Designing a minibinder against a copper-binding protein from Casimicrobium huifangae

The starting design was an 82-residue minibinder with three helices, lying against a copper-binding protein from Casimicrobium huifangae, whose sequence here may represent a single domain. Every structure that follows, and every gain, loss or lack of change, was estimated by computation rather than measured.

Target sequence: MKLKNISPLLLALLTAAALISNSHAADDAKVADKSGKAIVSHTAIGVVKKLDAKSGSVVLAHEPVKSIDWPSMTMAFKVKNPTLFDKLTEGKKIEFVFTQQGRDYVVEAVK

Starting design: DKELESLFERMRSEMEETFEEAESLNIKDSGISEESLEKLMKLVQKSIKSGGSSKKVRKKIELLKNMYFQYIEDVIFKLLNQ

The two are predicted to dock like this:
């Protein structure tokens, strides 16, 4: 393992954190006032690329999500409900429901 | 919105540096592809230039940030598990 190569990635993480602090300065007042709001769910269609049931992660290549103006992308979702694992077969095209929970996007249902 | 443009340009510059570092470390098999991040970056840039709603642009930037953190986490995980 080469320690020199890790240092630039650590610097990237530090600058990313600083960048987020700057962008959140205007939004800090809103963070505390989200109580009572229901988590908004979204429906998407995608192909299961990789399922890691042990970590509760699934990589989905999804079609555009018009409700929130997302383009087609390959991204990771969290799966907190283990009963969904049987429905997340690699290579299968699925229709699924997800929510945003902080920085995580969580699959709530597979239709 | 100049504030959103400045934020986006800083993110793009940082992301490009991180992509170069990951390539130099031969980390190519990420769960989140650089191609998806580049696609989203271009869409954010287009939204800013076309005068799209500040709310919609901010939502896309938020998504870009979240995906970028996923990419960084995956890269670091792979470095630690060599």
């Amino acid at each position: 393992m080469k320690l020199k190569n890790i240092s630039p990635l650590l610097l990237a993480l530090l600058t990313a954190a600083a960048l987020i602090s700057n962008s959140h300065a205007a939004d800090d007042a809103k963070v505390a006032d989200k109580s009572g709001k229901a988590i908004v769910s979204h429906t998407a269609i995608g192909v299961v690329k990789k399922l890691d049931a042990k970590s509760g992660s699934v990589v989905l290549a999804h079609e555009p999500v018009k409700s929130i103006d997302w383009p087609s992308m390959t991204m990771a979702f969290k799966v907190k409900n283990p009963t969904l694992f049987d429905k997340l077969t690699e290579g299968k095209k699925i229709e699924f429901v997800f929510t945003q929970q902080g920085r995580d996007y969580v699959v709530e249902a597979v239709k | 919105d100049k504030e959103l443009e400045s934020l986006f340009e800083r993110m793009r510059s940082e992301m490009e540096e991180t992509f170069e570092e990951a390539e130099s470390l031969n980390i190519k098999d990420s769960g989140i592809s650089e191609e998806s991040l580049e696609k989203l970056m271009k869409l954010v840039q287009k939204s800013i230039k076309s005068g799209g709603s500040s709310k919609k642009v901010r939502k896309k930037i938020e998504l870009l940030k979240n995906m970028y953190f996923q990419y960084i986490e995956d890269v670091i995980f792979k470095l630690l598990n060599q």

The binder's first helix lay along the target's helical stretch near the N-terminus. Its second helix ran beside target residues P71 to T74. Its third helix touched both that helical stretch and a surface formed by the target's W70, M73, M75, R103 and Y105. Each variant was made from the running best and compared with it, and all changes refer to the binder.

We began with E14G+L40R+Y68K, which was predicted to diminish binding sharply. Binder E14, L40 and Y68 had touched the target's T15, P71 and A16 respectively, one from each helix. The variant could not be placed reliably on the target, so its contacts are unknown. Glycine in a helix and new charges at nonpolar contacts are both plausible liabilities.

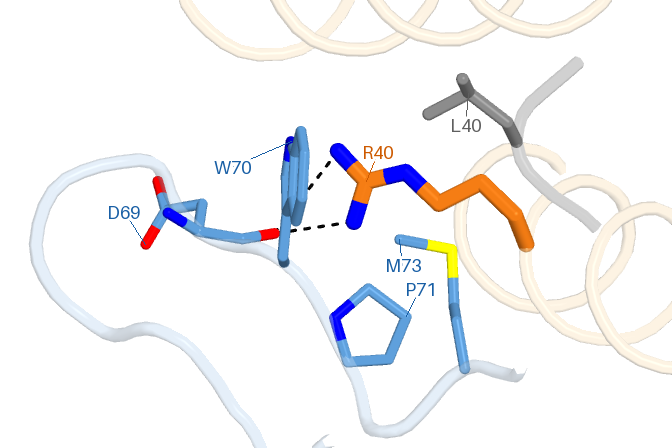
L40R beside target D69, W70, P71 and M73, with the old side chain in gray, the new one in orange and target residues in blue. Dashes in these pictures mark polar contacts in a single prediction; the text goes by what most predictions agree on, which may be fewer bonds.

E14I+S36Y was predicted to diminish binding. Isoleucine traded the target's T15 for A16 and I20. On the second helix, tyrosine lay along target S72 to T74 but lacked the serine's hydrogen bond to the T74 backbone. The binder shifted, and its K39 lost a bond to the target's S72 backbone, so the added bulk may have come at the expense of polar anchoring.

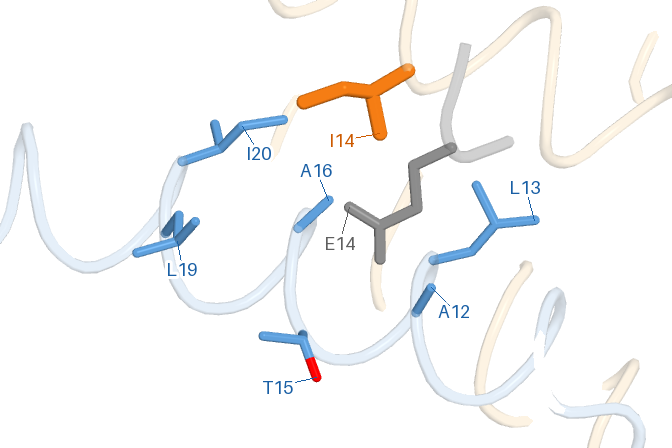
E14I with target A12, T15, A16 and I20.

For E14Y+S36Y, the prediction was also diminished binding. No dependable arrangement emerged to show what replaced the contacts with target T15 and T74. The shared S36Y casts suspicion on a large ring there, although position 14 changed both times.

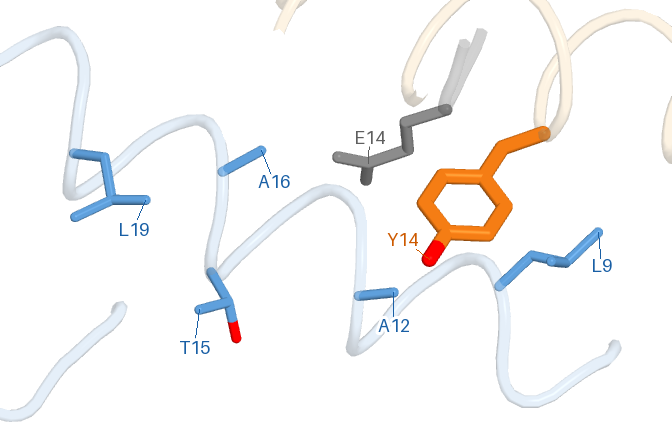
E14Y with target A12, T15, A16 and L19.

N66I+M67I, on the third helix, was predicted to boost binding. I66 still lay against the target's R103 and Y105, giving up the asparagine's hydrogen bond to Y105, while I67 kept contact with target M73 and M75. Nonpolar side chains may suit the methionines, the tyrosine ring and the arginine's hydrocarbon stem, though the two changes cannot be separated. This became the running best.

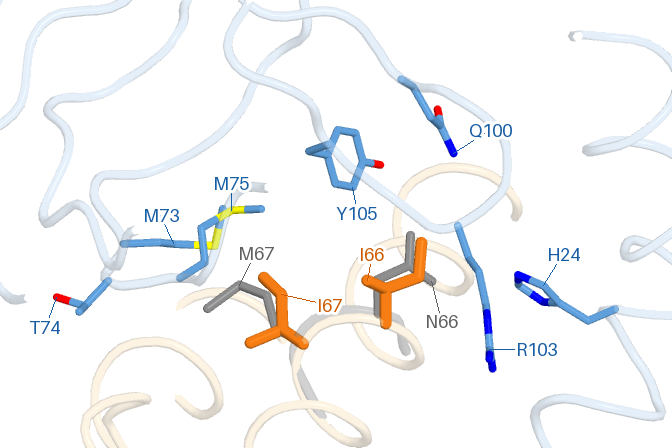
N66I and M67I with target M73, M75, R103 and Y105.

Next came M11L+L63F+F69E, with a predicted boost in binding. On the third helix, F63 kept the leucine's contacts with target W70, M73 and Y105 and also reached M75. Binder E69 stayed against target I20 and added a salt bridge to R103. Meanwhile, binder position 11 lost touch with target L19, and I67 with target M73. A better-filled hydrophobic site and a matched charge could each have helped. All three changes were carried forward.

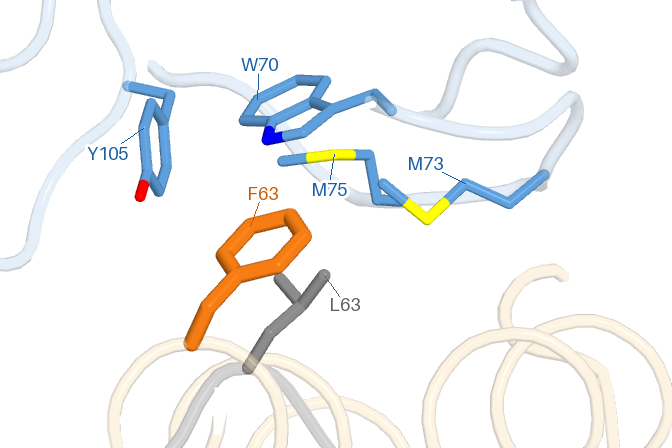
L63F with target W70, M73, M75 and Y105.

E21L+E38K left predicted binding essentially unchanged. On the first helix, leucine lost the glutamate's contact with target L9, and position 38 made no lasting contact with either charge. That L9 contact seemed dispensable here, and the running best stood.

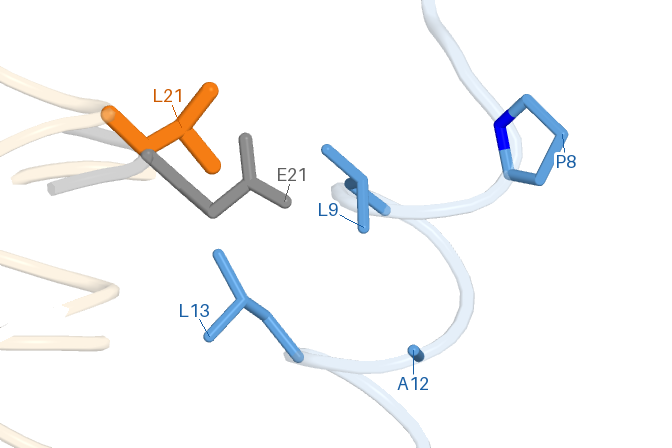
E21L with target P8, L9, A12 and L13.

E14N+E21D+F63Y was predicted to diminish binding. N14 moved from the target's A16 to T15, and D21 touched target P8 as well as L9. Y63 met target I68 and W70 but left M73, M75 and Y105 as the binder shifted. Tyrosine adds only a hydroxyl to phenylalanine, but that group may fit poorly in this nonpolar site.

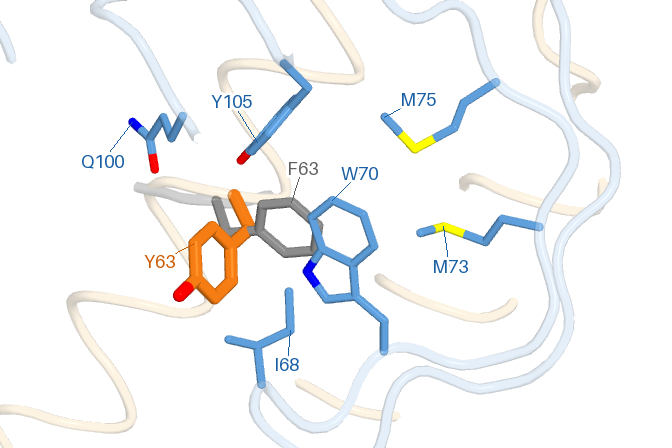
F63Y with target I68, W70, M73, M75 and Y105.

With L40F+I66K, predicted binding was greatly diminished. Binder L40 had rested against target P71 and M73, and I66 against target R103 and Y105. The new complex was too uncertain to read. Lysine would bring a positive charge near the arginine, and phenylalanine might crowd the proline, but both explanations are conjecture.

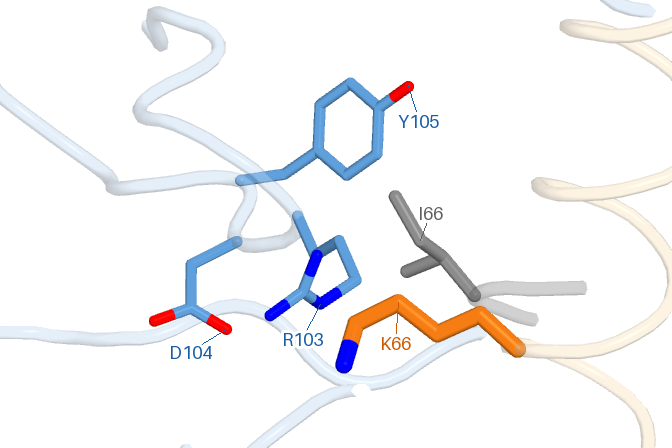
I66K with target R103, D104 and Y105.

The pair I32P+F63Y was predicted to diminish binding. Proline, in the binder's loop, preserved the contact with target M75. Y63 again exchanged the target's M73, M75 and Y105 for I68, keeping W70, and binder Q70 lost its hydrogen bond to the target's A76 backbone. Seeing the same displacement with different companions strengthened the case against tyrosine.

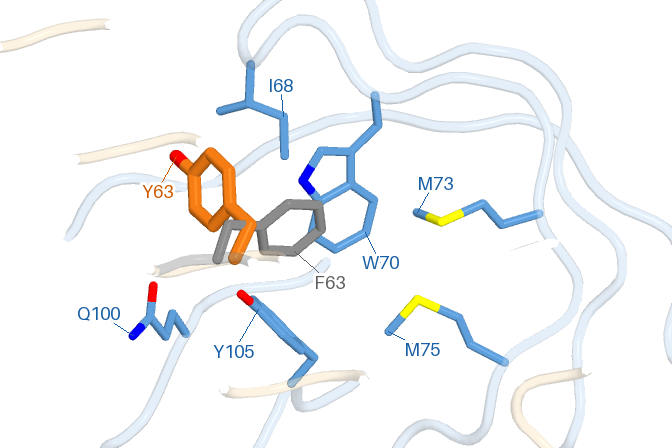
F63Y with target I68, W70, M73, M75 and Y105.

Diminished binding was likewise predicted for E21G+F63W. Glycine lost the contact with target L9, while tryptophan, like tyrosine, met only target I68 and W70. Binder L43 also came away from target P71. The larger ring may not fit where phenylalanine sat, and glycine may have loosened the first helix.

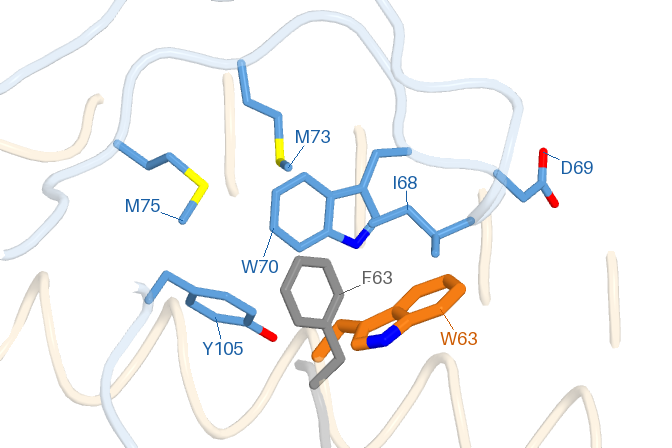
F63W with target I68, W70, M73, M75 and Y105.

L25S+G31N+Y68W was predicted to diminish binding. Serine only grazed target L9, which the leucine had contacted properly. N31, in the loop, made firmer contact with target V59, W68 stayed against target I20, and binder I72 gained target L13. With such mixed effects, the contacts offer no clear explanation.

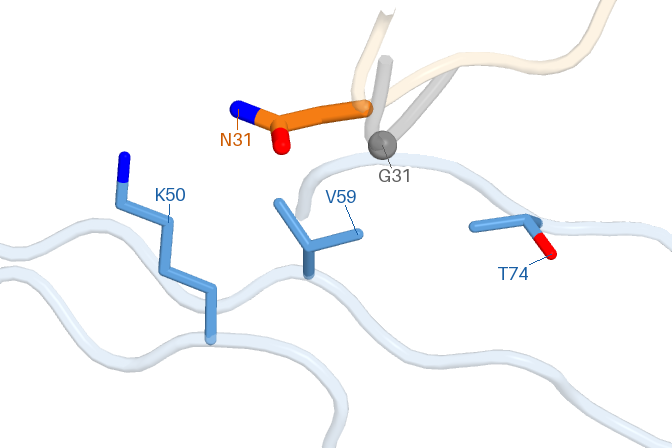
G31N with target K50, V59 and T74.

F63M+Y68H+L79R brought a prediction of steeply diminished binding. Of the phenylalanine's target partners, methionine retained only W70. H68 lost target I20, and R79 gave up the leucine's faint contacts with target L3, L10 and L13. The binder shifted, plausibly because nonpolar contact had thinned along much of its third helix.

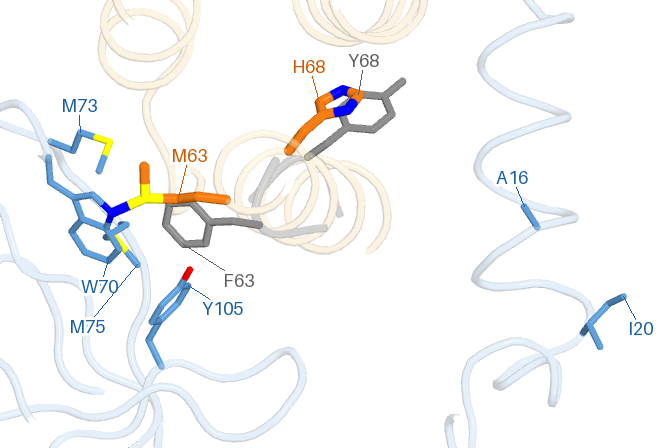
F63M and Y68H with target I20, W70, M73, M75 and Y105.

R10E+E21D+F63G was predicted to diminish binding heavily. Binder position 10 had no persistent contact before or after, and D21 kept target L9. G63 merely brushed the target's Y105, leaving W70, M73 and M75 behind. Removing the ring is the likeliest cause, and glycine also tends to destabilize a helix.

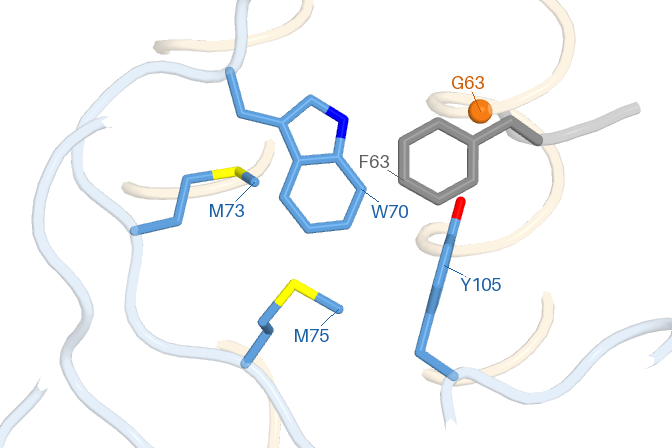
F63G with target W70, M73, M75 and Y105.

S24A+S36D was predicted to boost binding. A24 dropped a marginal contact with target L9. D36, like the serine, touched target M73 and hydrogen-bonded to the T74 backbone. The binder settled differently, bringing its T18, E21 and I67 against target L9, S7 and M73 respectively. Alanine favors helices, and aspartate is a good acceptor for a backbone NH, so either might have contributed. This became the running best.

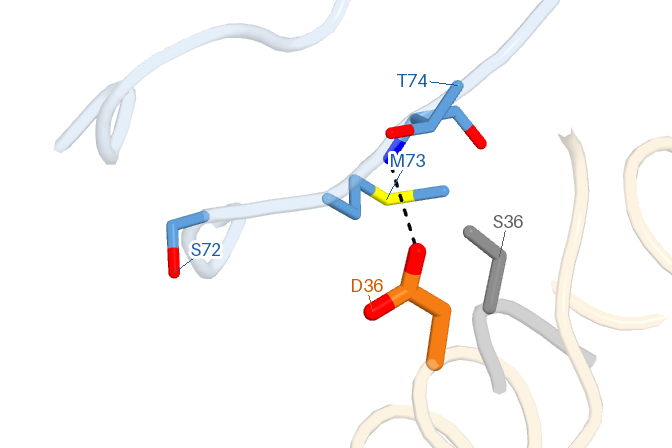
S36D with target S72, M73 and T74.

For L25E+I32P+V75L, binding was predicted to diminish. E25 and P32 firmed up weak contacts with target L9 and M75 respectively, while L75 moved from target L9 to L13. In the shifted complex, binder T18, E21 and I76 lost target L9, S7 and A12. New contacts farther along the target's helix apparently did not compensate.

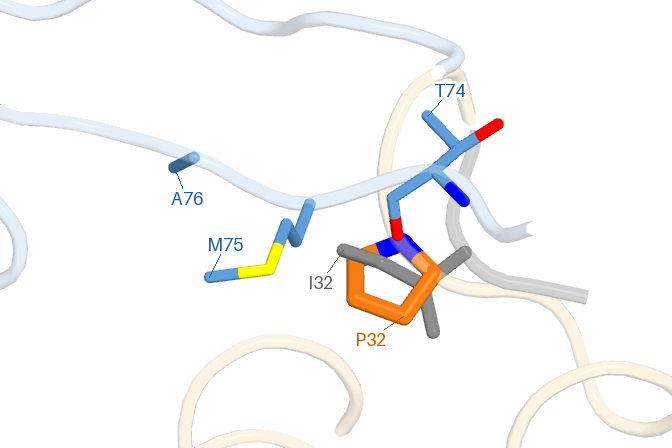
I32P with target T74, M75 and A76.

I32P+E62D+I76L made little difference to predicted binding, and was not kept. P32 and D62 remained on the fringe, near target M75 and R103 respectively. L76 kept target L13 and exchanged A12 for L9, a similarly nonpolar arrangement. Proline at position 32 thus looked tolerable, pointing further toward F63Y in their earlier pairing.

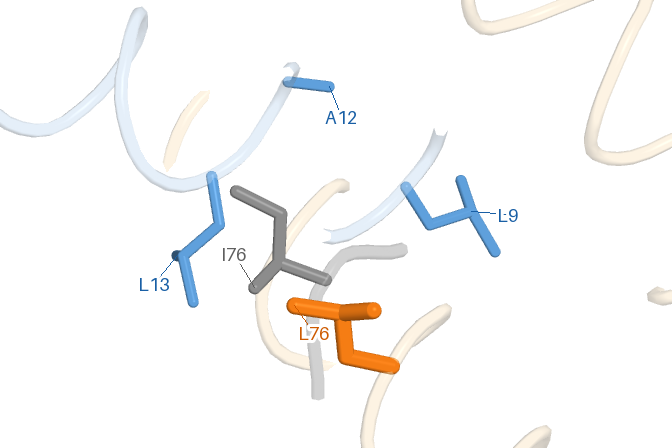
I76L with target L9, A12 and L13.

Predicted binding also held about level with L7E+I72M. Binder position 7 had no stable contact either way. M72 reached target L13 and A17, where isoleucine had only skimmed L9 and A12, and binder T18 and V75 moved from target L9 to L13. This looked like an even trade, and the running best remained.

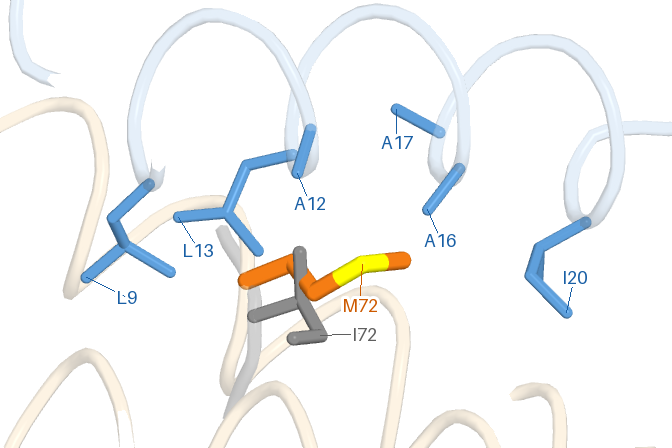
I72M with target L9, A12, L13 and A17.

E14A+T18V, on the first helix, was predicted to diminish binding. Position 14 moved from the target's P8 to A16, and position 18 from L9 to A12 and L13. Binder E21 lost target S7, and I76 lost target A12. The more hydrophobic face appeared to favor a different alignment along the target's helix, with no net benefit.

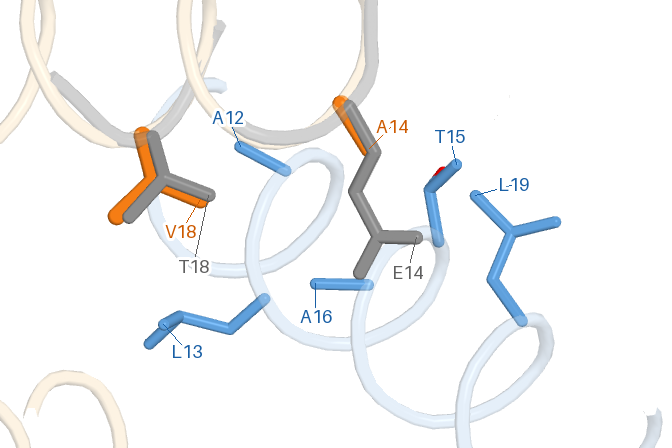
T18V and E14A with target A12, L13, T15 and A16, the old binder laid onto the new pose.

K39E+Q70R was predicted to diminish binding severely. On the second helix, E39 still touched target P71 but lost the lysine's hydrogen bonds to the side chain and backbone of S72. R70 bonded to the backbones of target A76 and R103, yet the binder shifted, pulling its L40 from target M73 and its I66 from target R103. Glutamate cannot donate hydrogen bonds as lysine does, and arginine added positive charge near R103, so either change could be responsible.

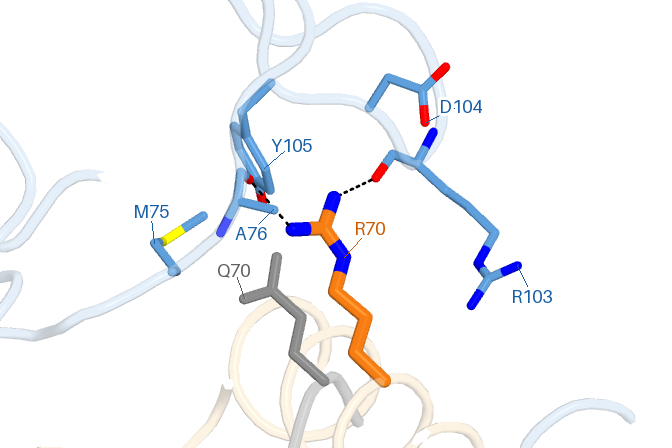
Q70R with target M75, A76, R103 and Y105.

The best design overall was therefore the one reached with S24A+S36D, carrying M11L+S24A+S36D+L63F+N66I+M67I+F69E relative to the start. Its modelled interface was confident, and it was predicted to bind far better than the starting design.

Final design: DKELESLFERLRSEMEETFEEAEALNIKDSGISEEDLEKLMKLVQKSIKSGGSSKKVRKKIEFLKIIYEQYIEDVIFKLLNQ

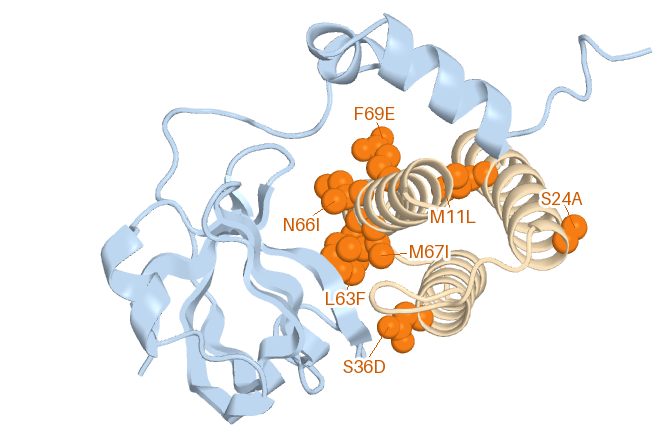
The whole final complex, with the target in pale blue, the binder in pale orange and side chains that differ from the start as orange spheres.

So what does this target want? The predictions favor a hydrophobic center on the binder's third helix, with F63 against the target's W70, M73, M75 and Y105, flanked by I66 and I67. Variants with tyrosine, tryptophan, methionine or glycine at position 63 all fared worse, though always alongside other changes. Binder L40 and L43 extend this nonpolar surface over target P71.

Around that center, the predictions favor matched polar partners. Binder D36, K39 and Q70 hydrogen-bond to the target's backbone at T74, S72 and A76 respectively, while binder K60 and E69 form salt bridges with target D69 and R103. Along the target's helix, the favored arrangement keeps binder E14, T18 and E21 near target S7 to L9, and the aliphatic V75 and I76 against target L9, A12 and L13.

With the caution that changes came in groups, the predictions argue against tyrosine at binder position 36, arginine or phenylalanine at 40, glutamate at 39, and positive charge at 66 or 70. Every variant that replaced E14 also fared worse. Extra bulk or new contacts tended not to help when they displaced the contacts the binder already had.